# Designing a nanobody against ribosomal protein bS6

The target is small ribosomal subunit protein bS6 from Thermodesulfobacteriota.

Target sequence: MRRYETIYILRPTMSENEITAVIENTNTILGTEGGQMISLDKWGVRTLAYEIKKETLGYYVYCDYACDPDNVIEMERRFRIDDSVMKYMTVKLEESIDEEGIVSARGEYEAAAIAAAKRAAEASDQEEDLDEDDTLDDDDVEND

Starting nanobody, numbered sequentially along its chain: EVQLVESGGGLVQAGGSLRLSCVASGITDGLDHMAWYRQPPGNERDWVATIRGAYISYADSVKGRFTVSRDNAKNTLYLQMNSLEPEDTATYYCWDLPAMIWGQGTLVTVSS

Every structure and binding outcome here is computed, and none comes from measurement.

## Variant 1

Problem: With the starting nanobody as the reference, what comes of swapping alanine 54 to histidine and alanine 99 to valine?

Solution: The variant ranks worse. In CDR2, His54 rests against target Ala116, which alanine only grazes. In CDR3, Val99 meets target Ala49 but loses the backbone hydrogen bond to target Tyr50. Binder Thr28 also loses its bond to target Thr47.

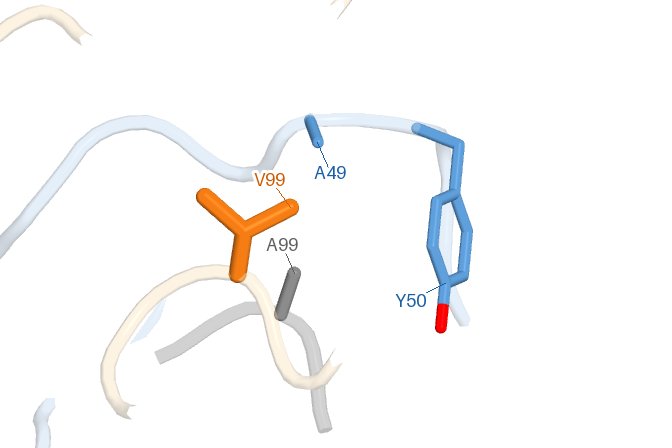
Alanine 99 to valine beside target Ala49 and Tyr50, with the old side chain gray, the new orange and target residues blue. In every panel, a dashed line is a polar contact in that particular model; a bond that most other predictions lack is treated as absent in the text.

## Variant 2

Problem: How does the binder fare with tyrosine 55 to phenylalanine and alanine 99 to glutamine?

Solution: These swaps are expected to hurt. Without its hydroxyl, the CDR2 ring keeps target Tyr109 and Ala112 but trades Glu108 for Ala113. Gln99 bonds to the backbone of target Ala49, while the Tyr50 bond disappears.

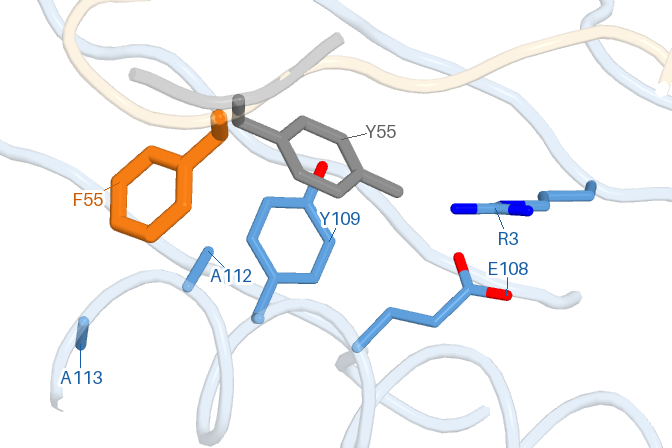
Tyrosine 55 to phenylalanine near target Glu108, Tyr109, Ala112 and Ala113.

## Variant 3

Problem: What about alanine 99 to methionine and isoleucine 101 to tryptophan, both in CDR3?

Solution: This ranks far worse. Met99 touches target Ala49 and Trp101 reaches target Tyr50, but the backbone bond to Tyr50 goes. Added bulk may unseat the loop.

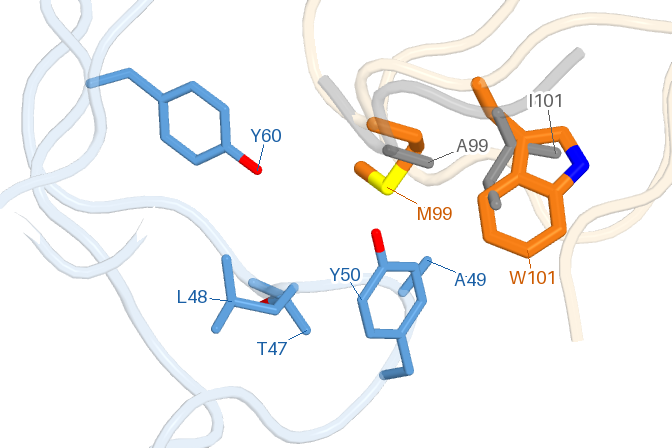
Alanine 99 to methionine and isoleucine 101 to tryptophan near target Ala49 and Tyr50.

## Variant 4

Problem: Where do arginine 52 to tryptophan and alanine 99 to glutamate leave the binder?

Solution: It ranks far worse. In CDR2, Trp52 contacts target Ile7, Trp43 and Tyr62, but leaves Tyr109 and reduces the Asp41 salt bridge to a hydrogen bond. Glu99 bonds to target Ala49 instead of Tyr50. Either swap could be responsible.

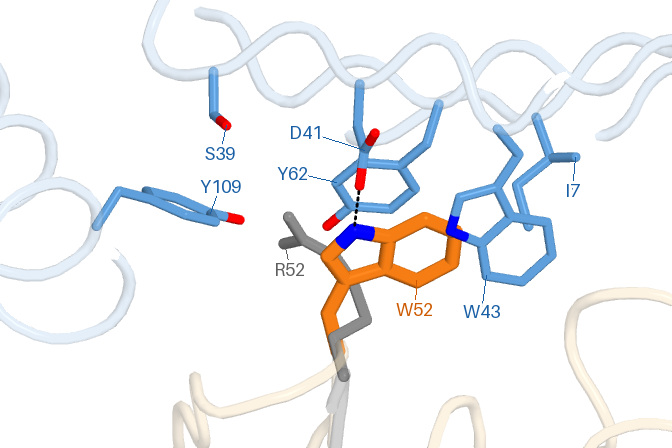
Arginine 52 to tryptophan among target Ile7, Asp41, Trp43, Tyr62 and Tyr109.

## Variant 5

Problem: What follows from alanine 54 to methionine and proline 98 to phenylalanine in the binder?

Solution: The variant ranks better and becomes the reference. Phe98 in CDR3 gives up target Trp43, keeps its packing and backbone bond with Tyr60, and adds Leu48 and Ala49, nonpolar neighbours that plausibly suit a ring. Met54 reaches target Arg119, while binder Trp95 and Trp102 settle against target Val91.

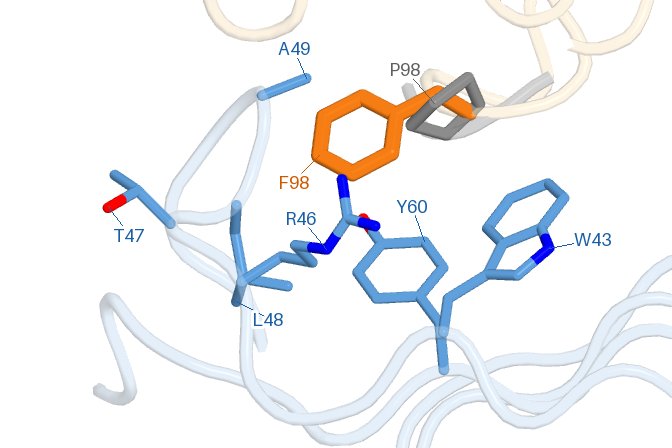
Proline 98 to phenylalanine near target Trp43, Leu48, Ala49 and Tyr60.

## Variant 6

Problem: How does this reference respond to tyrosine 55 to leucine and alanine 99 to valine?

Solution: The pair is expected to hurt. The shorter Leu55 misses target Glu108. Val99 keeps the bond to target Tyr50, but binder Phe98 loses target Leu48 and Ala49, perhaps crowded out by its branched neighbour.

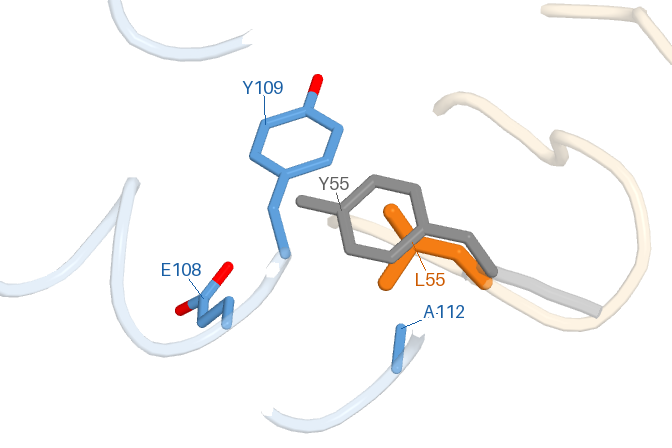
Tyrosine 55 to leucine beside target Glu108, Tyr109 and Ala112.

## Variant 7

Problem: What if the binder takes aspartate 32 to glutamate and methionine 54 to alanine?

Solution: It ranks better, and both swaps enter the reference. Neither acid at CDR1 position 32 holds a lasting contact, and the restored Ala54 leaves target Arg119. Binder Ser57 gains a hydrogen bond to target Glu108, while binder Asp29 loses its salt bridge to target Arg46. These contacts do not clearly explain the gain.

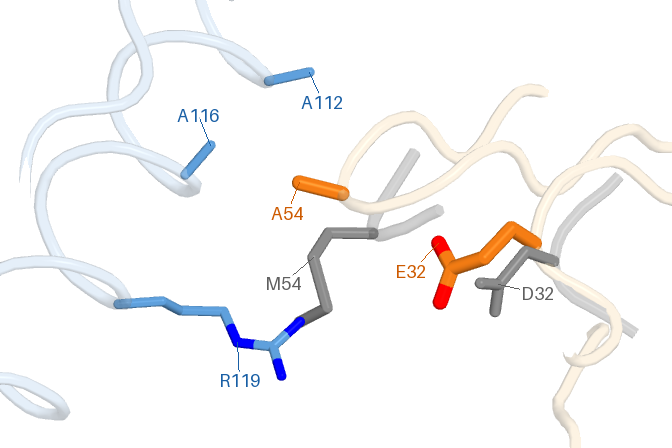
Methionine 54 to alanine and aspartate 32 to glutamate, with target Ala112, Ala116 and Arg119.

## Variant 8

Problem: What do tyrosine 55 to lysine and alanine 99 to isoleucine do to the binder?

Solution: They are expected to hurt greatly. Lys55 replaces broad packing on the target helix with a salt bridge to Glu108, and Ile99 adds contact with target Ala49. The binder shifts, bringing its Arg52 near the likewise positive target Arg3 and breaking the salt bridge from its Glu44 to target Lys92.

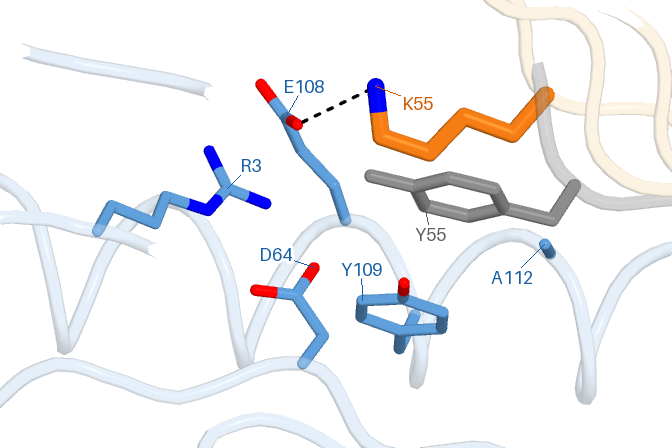
Tyrosine 55 to lysine near target Arg3, Glu108, Tyr109 and Ala112.

## Variant 9

Problem: How does the binder rank with arginine 52 to methionine and phenylalanine 98 to tryptophan?

Solution: Better, so this becomes the reference. Met52 still lies against target Tyr62 and Tyr109, without arginine's hydrogen bonds. Trp98 leaves target Arg46, retains Leu48, Ala49 and Tyr60, and adds hydrogen bonds to Tyr60 and the Thr47 backbone. A ring carrying a hydrogen bond donor may suit this site, though neither swap is tested alone.

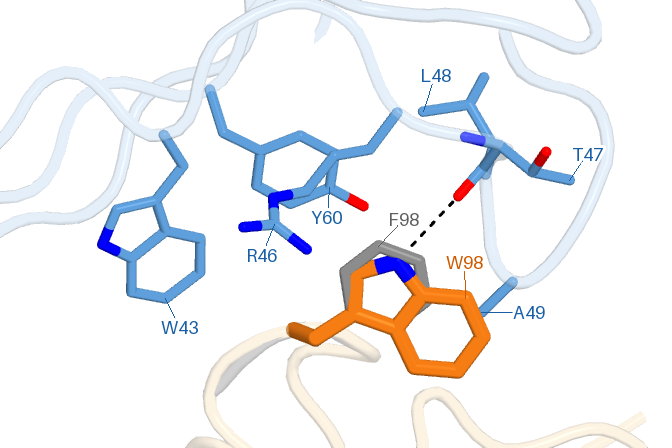
Phenylalanine 98 to tryptophan among target Thr47, Leu48, Ala49 and Tyr60.

## Variant 10

Problem: What should we expect from the binder swaps serine 57 to tyrosine and alanine 99 to valine?

Solution: The result ranks far worse. Tyr57 in CDR2 trades a hydrogen bond to target Glu108 for packing along that helix. Binder Met52, Ala54 and Tyr55 each lose a helix contact, suggesting crowding. Val99 keeps its bond to target Tyr50 and adds packing, but may share the blame.

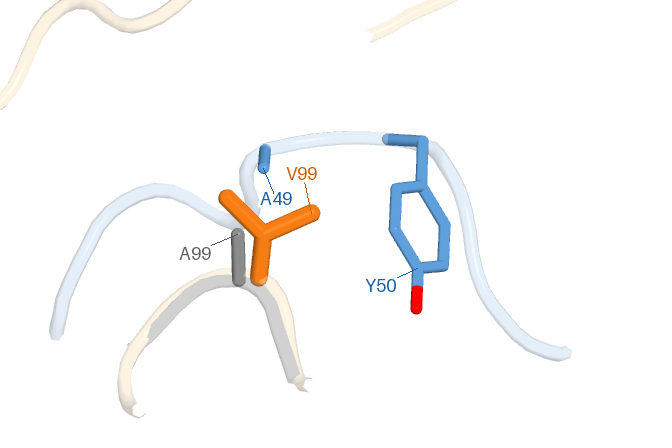
Alanine 99 to valine beside target Ala49 and Tyr50.

## Variant 11

Problem: And if the binder carries tyrosine 55 to phenylalanine and leucine 97 to tryptophan?

Solution: That is expected to hurt badly. Phe55 keeps tyrosine's partners, while Trp97 in CDR3 extends beyond target Ile7 and Tyr62 to Glu5 and Val91. Binder Met52 and Ala54 lose helix contacts, so the larger ring may disturb the overall fit.

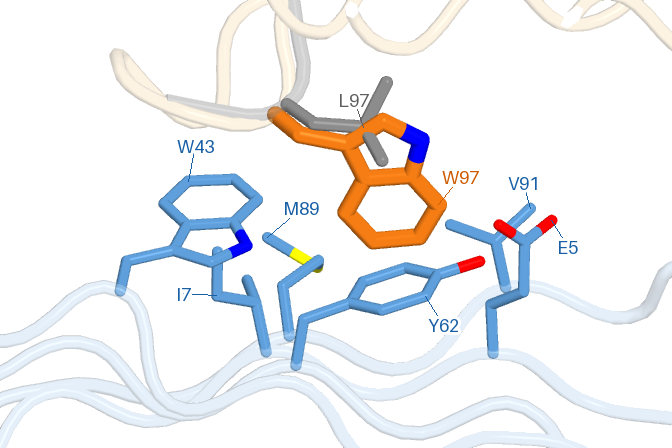
Leucine 97 to tryptophan against target Glu5, Ile7, Tyr62 and Val91.

## Variant 12

Problem: How do histidine 33 to glutamate and alanine 99 to valine affect the binder?

Solution: It ranks worse. Glu33 in CDR1 stays on target Trp43 and forms a salt bridge with Arg46. Meanwhile Val99 presses against target Ala49 and Tyr50, and binder Trp98 loses target Leu48, which may outweigh the new charge pair.

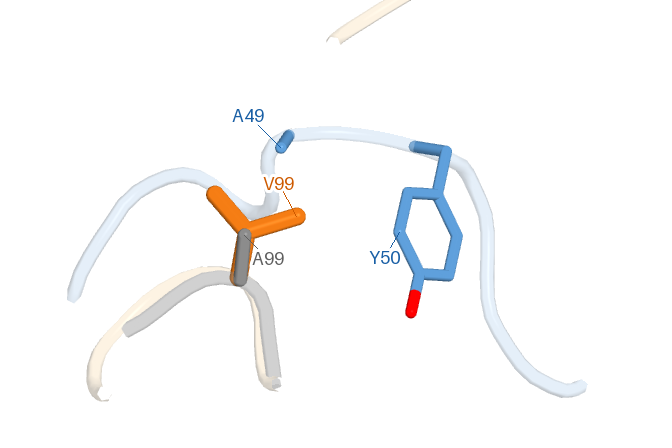
Alanine 99 to valine with target Ala49 and Tyr50.

## Variant 13

Problem: What happens when the binder exchanges rings, tyrosine 55 to tryptophan and tryptophan 98 to tyrosine?

Solution: The exchange is expected to hurt. Trp55 loses target Tyr109, as does binder Met52. Tyr98 bonds to the backbones of target Thr47 and Ala49 but no longer covers Leu48. Lost packing at either site could matter.

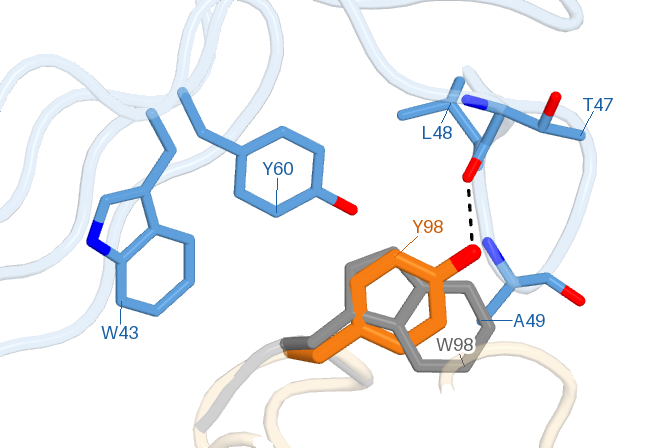
Tryptophan 98 to tyrosine near target Thr47, Leu48, Ala49 and Tyr60.

## Variant 14

Problem: Where does a binder with glycine 30 to histidine and tyrosine 55 to glycine stand?

Solution: It ranks worse than the reference. His30 in CDR1 finds no stable partner. Gly55 only brushes target Ala112, and binder Ser57 loses its bond to target Glu108. The missing ring is the likelier cause.

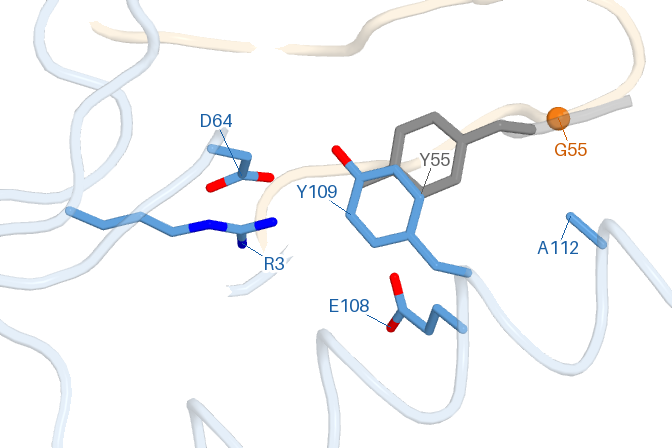
Tyrosine 55 to glycine beside target Glu108, Tyr109 and Ala112.

## Variant 15

Problem: What comes of histidine 33 to tryptophan and alanine 99 to tryptophan in the binder?

Solution: Together they rank far worse. Trp33 touches target Trp43, as histidine does. Trp99 loses the bond to target Tyr50 and takes over target Leu48 and Ala49 from binder Trp98, suggesting that the adjacent rings compete for one surface.

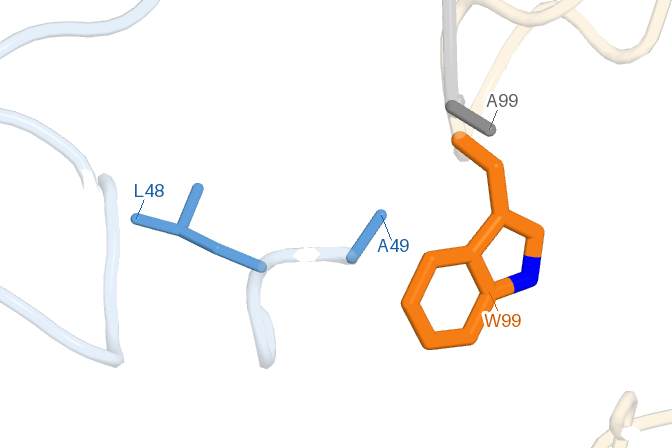
Alanine 99 to tryptophan against target Leu48 and Ala49.

## Variant 16

Problem: How about the binder swaps alanine 54 to leucine and tryptophan 98 to asparagine?

Solution: These are expected to hurt severely. Leu54 contacts target Arg119 instead of Ala112. Small, polar Asn98 keeps only the backbone bond to target Tyr60, and losing the ring's packing and hydrogen bonds probably drives the drop.

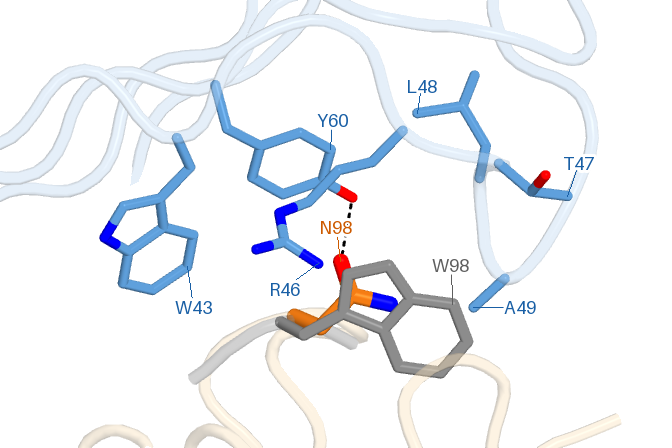
Tryptophan 98 to asparagine near target Thr47, Leu48, Ala49 and Tyr60.

## Variant 17

Problem: What is the effect of leucine 31 to valine and histidine 33 to tyrosine in CDR1?

Solution: The variant ranks about the same, so the reference stays. Neither residue at 31 engages the target steadily. Tyr33 keeps target Trp43 and adds packing and a hydrogen bond with Arg46, to no evident benefit.

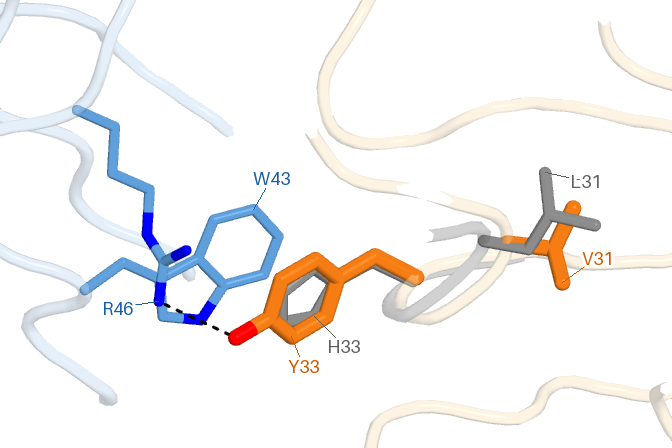
Histidine 33 to tyrosine and leucine 31 to valine, with target Trp43 and Arg46.

## What this target wants

The best design is variant 9, which ranks far better than the start and has a confidently predicted interface. It carries aspartate 32 to glutamate, arginine 52 to methionine and proline 98 to tryptophan.

Final sequence: EVQLVESGGGLVQAGGSLRLSCVASGITDGLEHMAWYRQPPGNERDWVATIMGAYISYADSVKGRFTVSRDNAKNTLYLQMNSLEPEDTATYYCWDLWAMIWGQGTLVTVSS

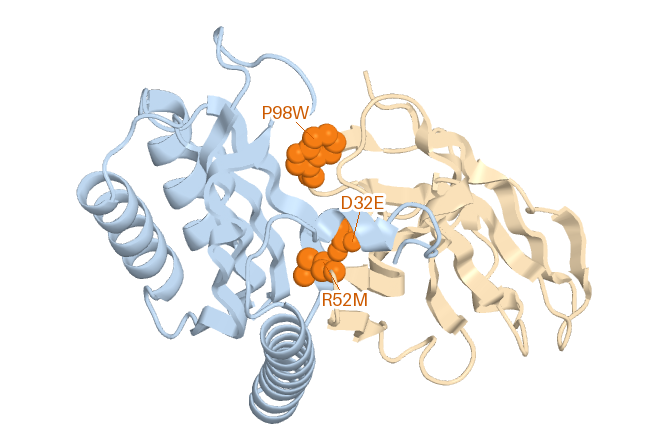
The final complex, with the target pale blue, the binder pale orange and side chains that differ from the start as orange spheres.

Because swaps come in pairs, preferences at single positions are inferences. The predictions favor a large aromatic at binder position 98, especially tryptophan, covering target Leu48, Ala49 and Tyr60 and bonding to the Thr47 backbone. Beside it they favor small Ala99: every variant replacing it ranks worse, even when the bond to target Tyr50 survives. Binder Trp95, Leu97 and Met100, with framework Tyr37, Trp47 and Trp102, provide hydrophobic cover for the target's strands.

Along the target helix, the predictions favor binder Tyr55, flanked by flexible Met52 and small Ala54 and Ser57. They argue against replacing Tyr55, stripping the ring from 98, or adding bulk at 57, 97 or 99, where new contacts often come at the expense of existing ones.